Target, an AMP-binding protein from Enterobacteriaceae (possibly one domain of it): DAVERVARYLRQQGIGRGQVVGIIAEHSAQTVMVIYGILRCGAAFLPLNPALPTTRLYAMCRKAQVAHILYDPAMHELTQALALPASSLLQALATSALARE
Starting binder, an antibody Fv with heavy chain H: and light chain L:, numbered sequentially along each chain: VH: QVQLVQSGAEVKKPGASVKVSCRASGYSITDYRISWVRQAPGQGLEWMGWISALFGVSDYSQKLQGRVTMTTDTSTNTVYMELRTLQSDDTAVYYCARGFPVLRSGSSPDGIKVWGQGTTVTVSS VL: DVVMTQSPLSLPVTLGQPASISCRSSQSLSVDEVNSYLNWFQQGPGQSPRRLIYKASNRDSGVPDRFSGSGSGTDFTLKISRVEAEDVGVYYCMQSLNTSLTFGGGTKVEIK

Computed backbone of the complex, before any changes:
């Protein structure tokens, strides 16, 4: 289950209640599952529009105290420019559903 | 055209500090991170950290945390690396290198390509 | 942190013959099925490092086509199809998946 995989992945990263996860992804069913995974681990999400200037995206992340970014692989370069902890959506979805945290 | 020119060689005693400069031309230092990499005689390359002039943030290797400080001067398009409490095993060539882009997708998404010429720092008693 | 392991550490080569250098990372260097964030550098005596390959297999401009990179995930190879005298030096792999860059230990290539 994609939602549980994402939630488990984020808990392994130390992410949970009281923290914010940024998401840089196109609108898709996969992205919806990722958002639910963020919520399942107790965190809030912050959608980040890749069309915005990088300076603005950084400011948004700092104001919201974003702890981690999940991104579409196509956005790797943009995400690295933000200098925050980050993982691709594929890494989060690859987490074993059977593994204990 | 893009070039990084570093300050000259330094000889230091143990316990002293050294500050190496890296002046960029052909681009603004606010557009890319600058990484510092050192190489002890006969040894490999060791990443020290990076600094972003635009955001005023740095990240240092765990090994050097607490001893290294990187700063910038955008008016002279220059980055500085200061290493404190020098010991003999800090003897090395210190390089600056242009890292990941800031604010925009670059044509070179792969860490570093453009290097300074290196600055030899010798620490001897 | 991502640990990069190179082999061999020393590689004596004969002019005109092929050479091969291996690099292994402690973590996958991929964010997708296509791109691996692995770079290869060459450093001649007394010189700054020079990038040869980026994203595992892409040759930088000005790099001779006798150099090629391959591999994905955690295992990568740099090949020189026909070694020339100017190819002597130390070769380093480097991961650029993270902005906290790490290098392999280097492979010294010398003419025997």
């Amino acid at each position: 289950d994609a939602v549980e995989r994402v939630a488990r992945y984020l808990r392994q990263q130390g992410i949970g209640r009281g923290q914010v996860v940024g998401i840089i992804a196109e609108h898709s069913a996969q992205t919806v599952m990722v958002i639910y995974g963020i919520l399942r681990c107790g965190a809030a999400f912050l959608p980040l529009n890749p069309a915005l200037p990088t300076t603005r995206l950084y400011a948004m992340c700092r104001k919201a105290q974003v702890a981690h970014i999940l991104y579409d692989p196509a956005m790797h370069e943009l995400t690295q420019a933000l200098a925050l902890p980050a993982s691709s959506l594929l890494q989060a979805l690859a987490t074993s559903a059977l593994a204990r945290e | 055209q893009v070039q990084l020119v570093q300050s000259g060689a330094e000889v230091k005693k143990p316990g002293a500090s050294v500050k190496v400069s890296c002046r960029a031309s052909g681009y603004s230092i606010t557009d890319y991170r600058i990484s510092w990499v050192r190489q002890a005689p006969g040894q490999g390359l060791e990443w020290m950290g990076w600094i972003s002039a635009l955001f005023g943030v740095s990240d240092y290797s765990q090994k050097l945390q607490g001893r290294v400080t990187m700063t910038t001067d955008t008016s002279t398009n220059t980055v500085y690396m200061e290493l404190r409490t020098l010991q003999s095993d800090d003897t090395a060539v210190y390089y600056c290198a242009r890292g990941f882009p800031v604010l925009r997708s670059g044509s070179s998404p792969d860490g570093i390509k453009v290097w300074g010429q290196g600055t030899t720092v010798t620490v001897s008693s | 942190d991502v640990v990069m392991t190179q082999s061999p550490l020393s590689l004596p080569v004969t002019l005109g013959q092929p050479a091969s250098i291996s690099c292994r990372s402690s973590q996958s260097l991929s964010v997708d099925e296509v791109n691996s964030y692995l770079n290869w550098f060459q450093q001649g005596p007394g010189q700054s490092p020079r990038r040869l390959i980026y994203k595992a297999s892409n040759r930088d401009s000005g790099v001779p086509d006798r150099f090629s990179g391959s591999g994905s995930g955690t295992d990568f190879t740099l090949k020189i199809s026909r070694v020339e005298a100017e190819d002597v030096g130390v070769y380093y792999c480097m991961q650029s998946l993270n902005t906290s860059l790490t290098f392999g230990g280097g492979t010294k290539v010398e003419i025997k």

The site is built from two helical stretches and the loops beside them. One stretch offers Thr54, Thr55 and Tyr58; the other runs from His76 to Leu82 and leads into Ala83 and Leu84. Tyr71 and Pro73 lie near the light chain. Much of this surface is small or greasy, with an acidic spot at Glu77 and exposed backbone around Gln80. Residues without a prefix belong to the target.

In the starting model, H:Arg33, H:Trp50 and H:Phe55 cover Ala83, Thr55, Tyr58 and the backbone of Gln80, while L:Lys55 forms a salt bridge with Glu77. Every structure and every binding effect here is a model's prediction, not a laboratory result. Each mutant is compared with the template, meaning the best design so far.

Q: The first mutant carries two changes in CDR-L1, L:Val31Ile and L:Tyr37Ser. In the template, L:Val31 packs against Tyr71, Pro73, His76 and Ser88, and L:Tyr37 rests on His76. Is this pair an upgrade?

A: No, a predicted downgrade, so the template stays. The model gives no reliable placement for either new side chain, so the contacts can't explain the result. Serine has no aromatic ring to lay on His76, which may contribute, but the two changes are not separated.

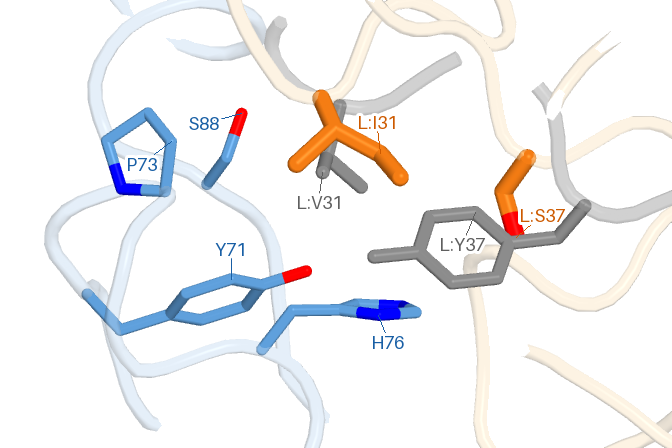
Close-up of L:Val31Ile and L:Tyr37Ser with the target's Tyr71, Pro73, His76 and Ser88; the old side chains are gray, the new ones orange and the target's residues blue. Here and below, any dashes link polar atoms that lie close in one sampled model; a bond that most other predictions lack is treated as absent in the text.

Q: Two changes fall in CDR-H3, H:Ser105Pro and H:Gly111Arg. Neither old residue has a lasting contact with the target. Were the binder to carry both, how would it fare against the template?

A: Likely far better, and this mutant becomes the template. H:Pro105 now packs against Thr54, Leu78 and Ala81, while H:Arg111 forms a salt bridge with Glu77 and a hydrogen bond to Gln80. A nonpolar residue beside greasy neighbors and a positive charge beside an acid both make chemical sense, though the pair can't show which matters more.

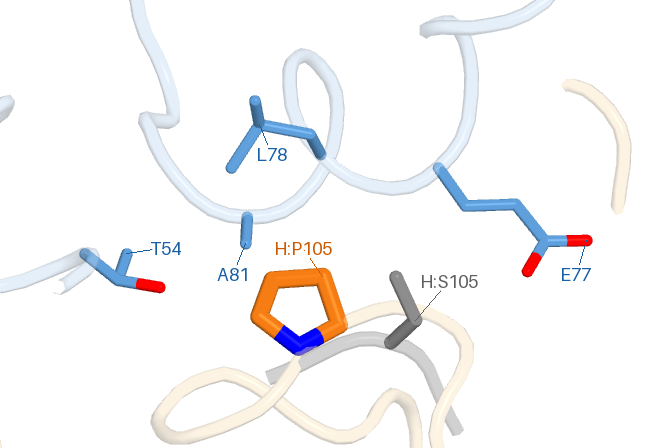
Close-up of H:Ser105Pro with the target's Thr54, Glu77, Leu78 and Ala81.

Q: Three changes come together: H:Val57Arg in CDR-H2, H:Pro109Tyr in CDR-H3 and L:Asn98Gly in CDR-L3. H:Val57 only grazes Tyr58, H:Pro109 has no steady contact, and L:Asn98 is marginal against Gln80. What happens to binding of the target?

A: Binding probably improves, and the mutant becomes the template. H:Arg57 packs on Tyr58 and Ala83, and its side chain hydrogen-bonds to the backbone of Leu82 and Ala83. L:Gly98 makes a backbone hydrogen bond to Gln80, while H:Tyr109 makes only slight contact with Glu77. The long, polar arginine probably helps by reaching exposed backbone, but the trio shares the credit.

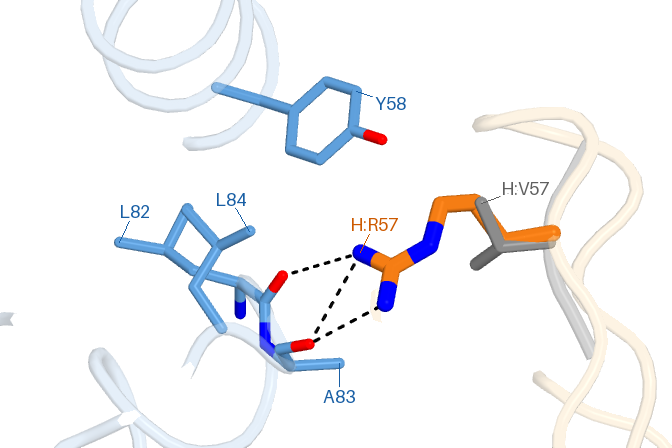
Close-up of H:Val57Arg with the target's Tyr58, Leu82, Ala83 and Leu84.

Q: Both changes are in CDR-H1: H:Ser28Thr and H:Arg33Tyr. H:Ser28 touches nothing steadily, whereas the side chain of H:Arg33 hydrogen-bonds to the backbone of Gln80 and Ala81. Should this pair be avoided?

A: Yes, binding is predicted to drop, and the template stays. H:Tyr33 packs on Ala81 and Ala83 and keeps the bond to Ala81, but the one to Gln80 is gone. The salt bridge between H:Arg111 and Glu77 also disappears. H:Thr28 still touches nothing, so the lost polar contacts at position 33 are the likelier cause, though this mutant alone can't settle it.

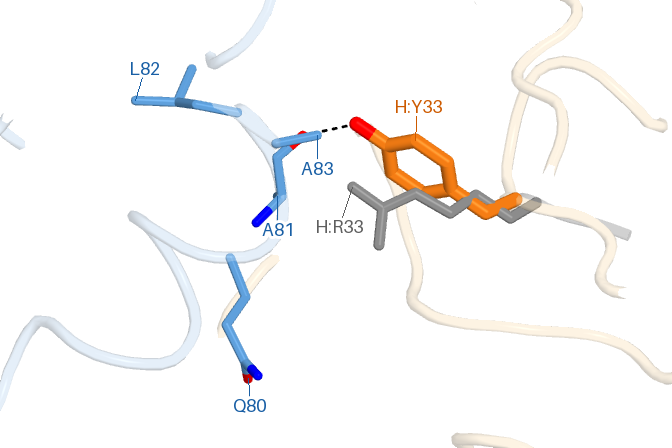
Close-up of H:Arg33Tyr with the target's Gln80, Ala81, Leu82 and Ala83.

Q: The next mutant combines H:Arg57Glu in CDR-H2 with H:Pro101Arg and H:Pro105Ser in CDR-H3. H:Arg57 packs on Tyr58 and Ala83 and bonds to the backbone of Leu82 and Ala83; H:Pro105 packs on Leu78 and Ala81; H:Pro101 has no steady contact. Does the trio weaken binding?

A: Yes, by a wide margin in the prediction, and the template stays. H:Glu57 finds new partners, a hydrogen bond to Tyr58 and a salt bridge with Arg62, but gives up its contacts at Leu82 and Ala83. H:Ser105 and H:Arg101 touch nothing steadily. Swapping greasy proline for small, polar serine probably costs packing, though the share of each change is unknown.

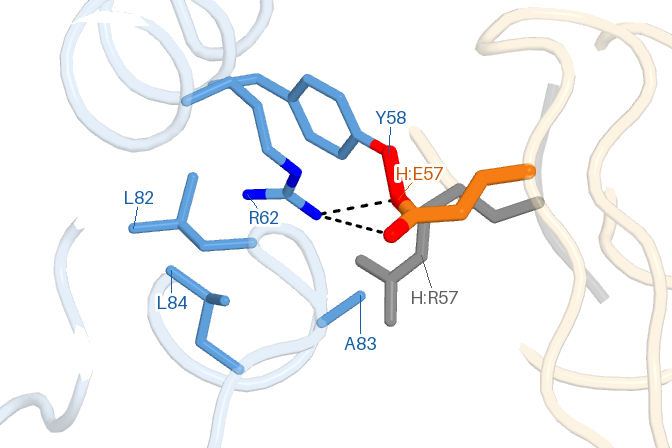
Close-up of H:Arg57Glu with the target's Tyr58, Arg62, Leu82, Ala83 and Leu84.

Q: Here H:Arg33Tyr is tested on its own. As before, the arginine it replaces bonds through its side chain to the backbone of Gln80 and Ala81. Is the single change an upgrade?

A: No, a predicted downgrade, and the template stays. H:Tyr33 again keeps the bond to Ala81, packs on Ala81 and Ala83, and loses the bond to Gln80. Nearby, H:Leu54 lets go of Thr55 and H:Phe55 of Thr54. With no partner change to blame, the result suggests that added aromatic packing doesn't repay the lost polar contact.

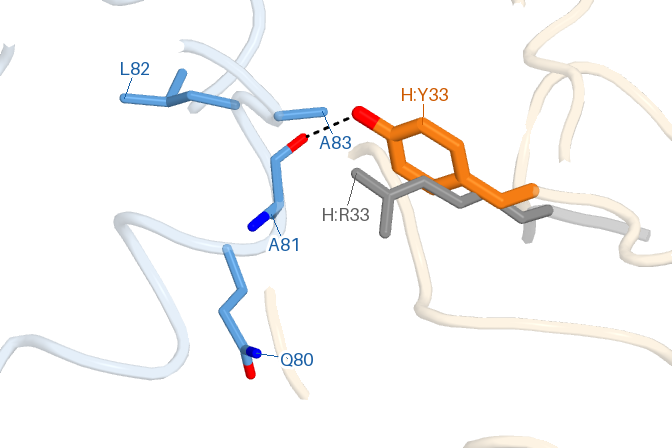
Close-up of H:Arg33Tyr as a single change, with the target's Gln80, Ala81, Leu82 and Ala83.

Q: H:Ile34Met swaps one greasy side chain for another in CDR-H1, next door to H:Arg33. H:Ile34 has no steady contact with the target. Were the binder to carry this change, how would it fare against the template?

A: Likely on par, so the template is kept. H:Met34 has no steady contact either. A swap between two nonpolar residues away from the target would be expected to matter little.

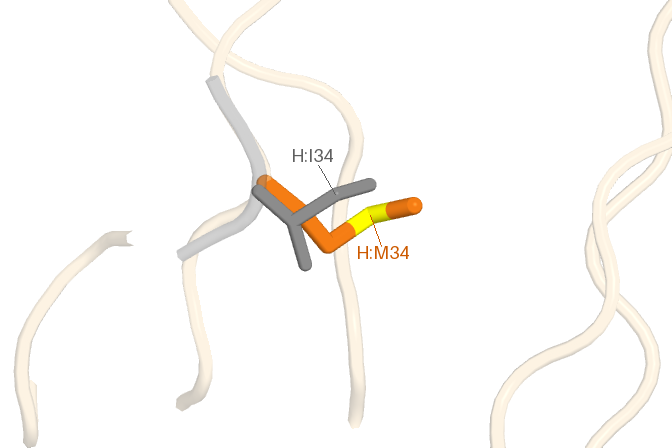
Close-up of H:Ile34Met, with no target residue near enough to be drawn.

Q: H:Tyr109Glu puts an acid in CDR-H3, where the tyrosine makes only faint contact with Glu77. What happens to binding of the target?

A: Binding probably stays level, and the template is unchanged. H:Glu109 makes no steady contact. An acid facing another acid might be expected to hurt, but here it seems to sit clear of Glu77, and the tyrosine had little contact to lose.

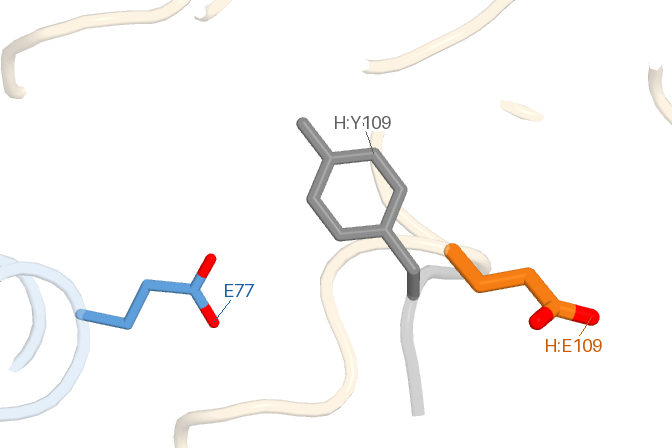
Close-up of H:Tyr109Glu with the target's Glu77.

Q: H:Leu54Asn changes a CDR-H2 residue that packs on Thr55. Should it be avoided?

A: Yes, binding is predicted to drop sharply, and the template stays. H:Asn54 makes only slight contact with Thr55. The neighboring H:Phe55 loses Thr54 and Thr55, and H:Arg33 loses its bond to the backbone of Ala81. Asparagine is polar where leucine is greasy, so weaker nonpolar packing is the probable reason.

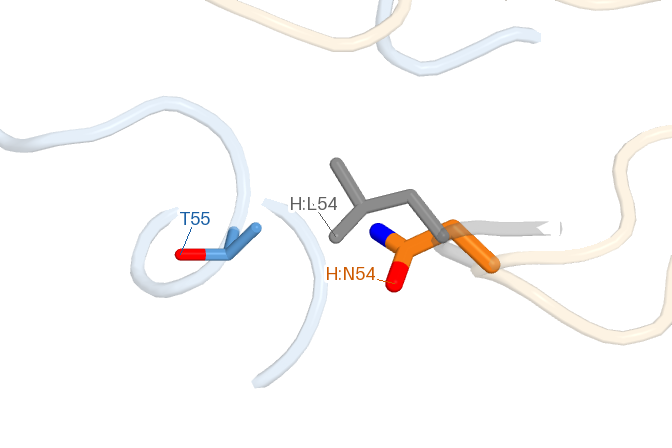
Close-up of H:Leu54Asn with the target's Thr55.

Q: H:Val102His lies in CDR-H3, where the valine's own backbone hydrogen-bonds to Thr54. Does the change weaken binding?

A: Yes, it is predicted to, and the template stays. The backbone bond to Thr54 survives, and the histidine side chain adds one to the backbone of Ala81. H:Arg104 also gains bonds to the backbone of Pro50 and Leu52. Against that, H:Phe55 loses Thr54 and Thr55, and H:Arg33 loses Ala81. The bulkier, polar histidine may disturb its neighbors, so the new bonds don't pay for themselves.

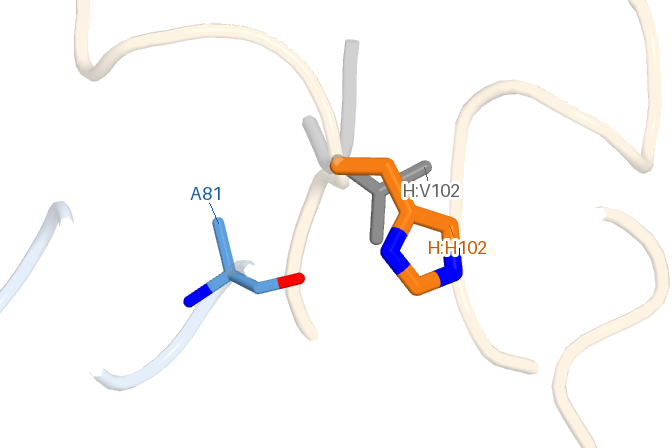
Close-up of H:Val102His with the target's Ala81.

Q: H:Arg33Tyr returns, now with H:Phe100Pro and H:Val102Ile in CDR-H3. H:Arg33 bonds to the backbone of Gln80 and Ala81, H:Phe100 packs on Glu77, Gln80 and Ala81, and the backbone of H:Val102 bonds to Thr54. Is the trio an upgrade?

A: No, a predicted downgrade, and the template stays. H:Tyr33 behaves as it did before, H:Pro100 has no steady contact, and H:Ile102 keeps the backbone bond to Thr54. The salt bridge from H:Arg111 to Glu77 is also lost. H:Arg33Tyr is already unfavorable alone; losing the broad aromatic ring at position 100 may add to the harm, but that isn't isolated.

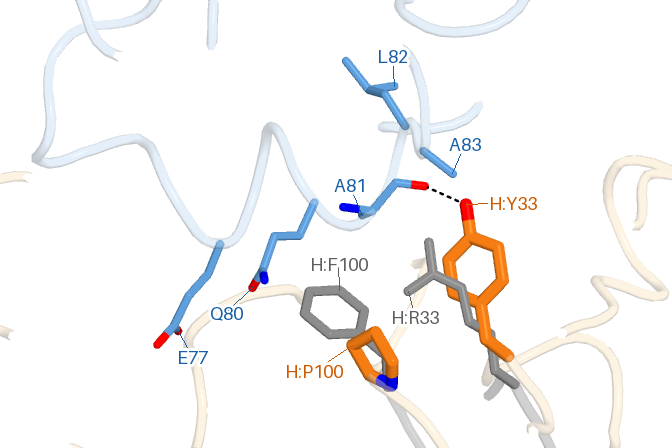
Close-up of H:Arg33Tyr and H:Phe100Pro with the target's Glu77, Gln80, Ala81, Leu82 and Ala83.

Q: H:Arg111His changes the CDR-H3 arginine that packs on Glu77, forms a salt bridge with it and hydrogen-bonds to Gln80. Were the binder to carry this change, how would it fare against the template?

A: Likely better, and the mutant becomes the template. Surprisingly, H:His111 makes no steady contact at all. H:Val102 now packs on Ala81 and H:Tyr109 on Glu77, but these modest gains don't clearly explain the result. Perhaps the arginine's charge was partly redundant, since L:Lys55 still pairs with Glu77.

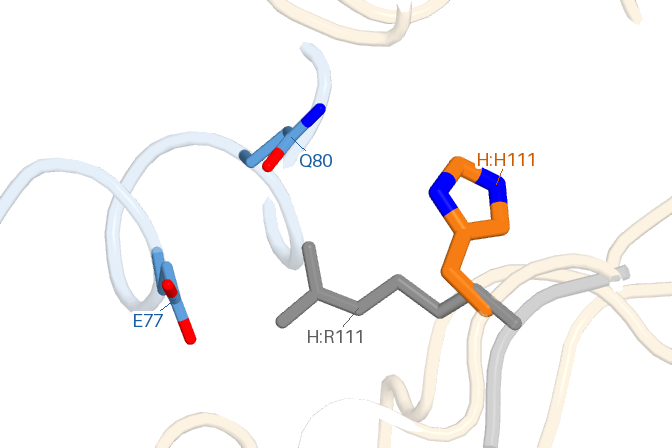
Close-up of H:Arg111His with the target's Glu77 and Gln80.

Q: This mutant joins H:Leu54Gln in CDR-H2, L:Tyr37Phe in CDR-L1 and L:Gly98Asp in CDR-L3. H:Leu54 packs on Thr55; L:Tyr37 packs on His76 and Glu77 and hydrogen-bonds to Glu77; the backbone of L:Gly98 bonds to Gln80. What happens to binding of the target?

A: Binding probably deteriorates badly, and the template stays. The whole binder shifts in the model. H:Gln54 touches nothing steadily, L:Phe37 keeps only His76, and L:Asp98 turns to Ser87 and Ser88. Phenylalanine lacks the hydroxyl that could bond to Glu77, and glutamine is a polar stand-in for leucine, but the three effects can't be told apart.

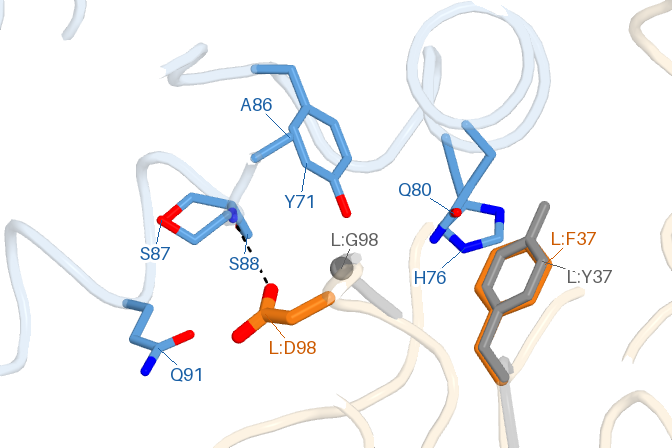
Close-up of L:Gly98Asp and L:Tyr37Phe, the old binder laid onto the new pose, with target residues including Tyr71, His76, Gln80, Ser87 and Ser88.

Q: H:Trp50Thr in CDR-H2 comes with H:Tyr109Glu in CDR-H3. H:Trp50 packs on Ala83, and H:Tyr109 packs on Glu77. Should this pair be avoided?

A: Yes, binding is predicted to drop sharply, and the template stays. Neither new residue has a steady contact, and the binder shifts. H:Phe55 moves onto Ala83, while H:Leu54 loses Thr55. H:Tyr109Glu looked neutral in an earlier template, so losing the large tryptophan is the likelier cause, though not a proven one.

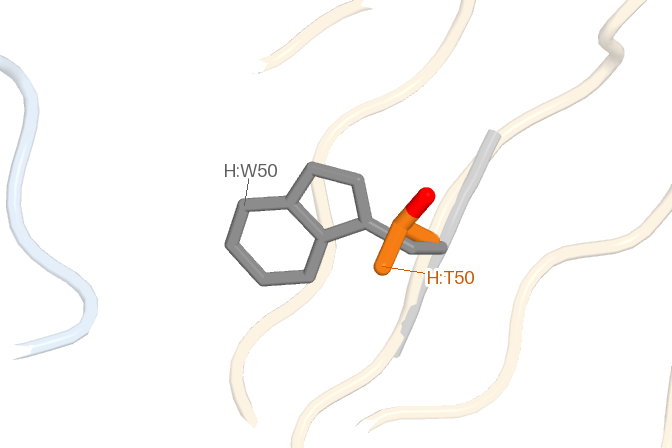
Close-up of H:Trp50Thr, the old binder laid onto the new pose, with no target residue near enough to be drawn.

Q: H:Arg33Gln in CDR-H1 joins H:Phe100Pro and H:Tyr109Pro in CDR-H3. H:Arg33 bonds to the backbone of Gln80 and Ala81, H:Phe100 packs on Glu77, Gln80 and Ala81, and H:Tyr109 packs on Glu77. Does the trio weaken binding?

A: Yes, severely, according to the prediction, and the template stays. H:Gln33 keeps the bond to Gln80 but loses Ala81, H:Pro100 holds only Gln80, and H:Pro109 touches nothing steadily. Glutamine is shorter than arginine and uncharged, and two aromatic rings are gone, so reduced contact is a reasonable inference for the group as a whole.

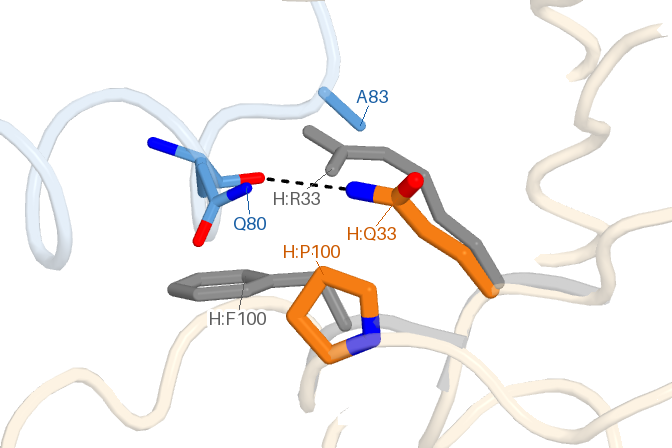
Close-up of H:Arg33Gln and H:Phe100Pro, the old binder laid onto the new pose, with the target's Gln80 and Ala83.

The best design overall is the H:Arg111His mutant. Relative to the start it carries H:Val57Arg, H:Ser105Pro, H:Pro109Tyr, H:Gly111His and L:Asn98Gly, and it is predicted to bind far better.

Final binder: VH: QVQLVQSGAEVKKPGASVKVSCRASGYSITDYRISWVRQAPGQGLEWMGWISALFGRSDYSQKLQGRVTMTTDTSTNTVYMELRTLQSDDTAVYYCARGFPVLRPGSSYDHIKVWGQGTTVTVSS VL: DVVMTQSPLSLPVTLGQPASISCRSSQSLSVDEVNSYLNWFQQGPGQSPRRLIYKASNRDSGVPDRFSGSGSGTDFTLKISRVEAEDVGVYYCMQSLGTSLTFGGGTKVEIK

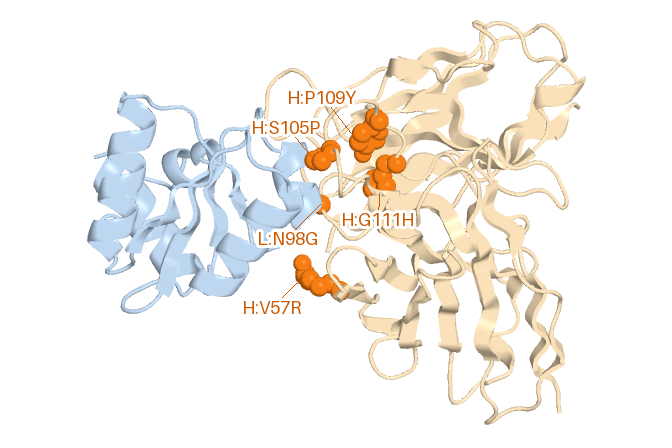
The whole final complex, with the target pale blue, the binder pale orange and the side chains that differ from the start shown as orange spheres.

What does this target want from a binder? The predictions favor a heavy chain that combines greasy packing with side chains able to reach exposed backbone. The clearest lessons come from single changes. H:Arg33 should stay, since tyrosine there is unfavorable even with extra packing. H:Leu54 should stay nonpolar against Thr55, and H:Val102 is better left as valine than made histidine.

Other lessons are less certain because changes came together. Large aromatics at H:Trp50 and H:Phe100 appear useful against Ala83 and the Glu77 to Ala81 stretch. Arginine suits H:57 better than glutamate seems to, and proline at H:105 looks better than serine. In the light chain, L:Tyr37 and L:Gly98 look worth keeping, and L:Lys55, never varied, supplies a positive charge for Glu77.

H:111 is a caution: arginine arrived with a large predicted gain, yet histidine, with fewer contacts, did better still. Position H:109 tolerated glutamate when its contact was faint. The predictions advise against polar replacements in the greasy patch, against trading away bonds to the backbone near Gln80 and Ala81, and against assuming that a new hydrogen bond or salt bridge makes up for lost packing.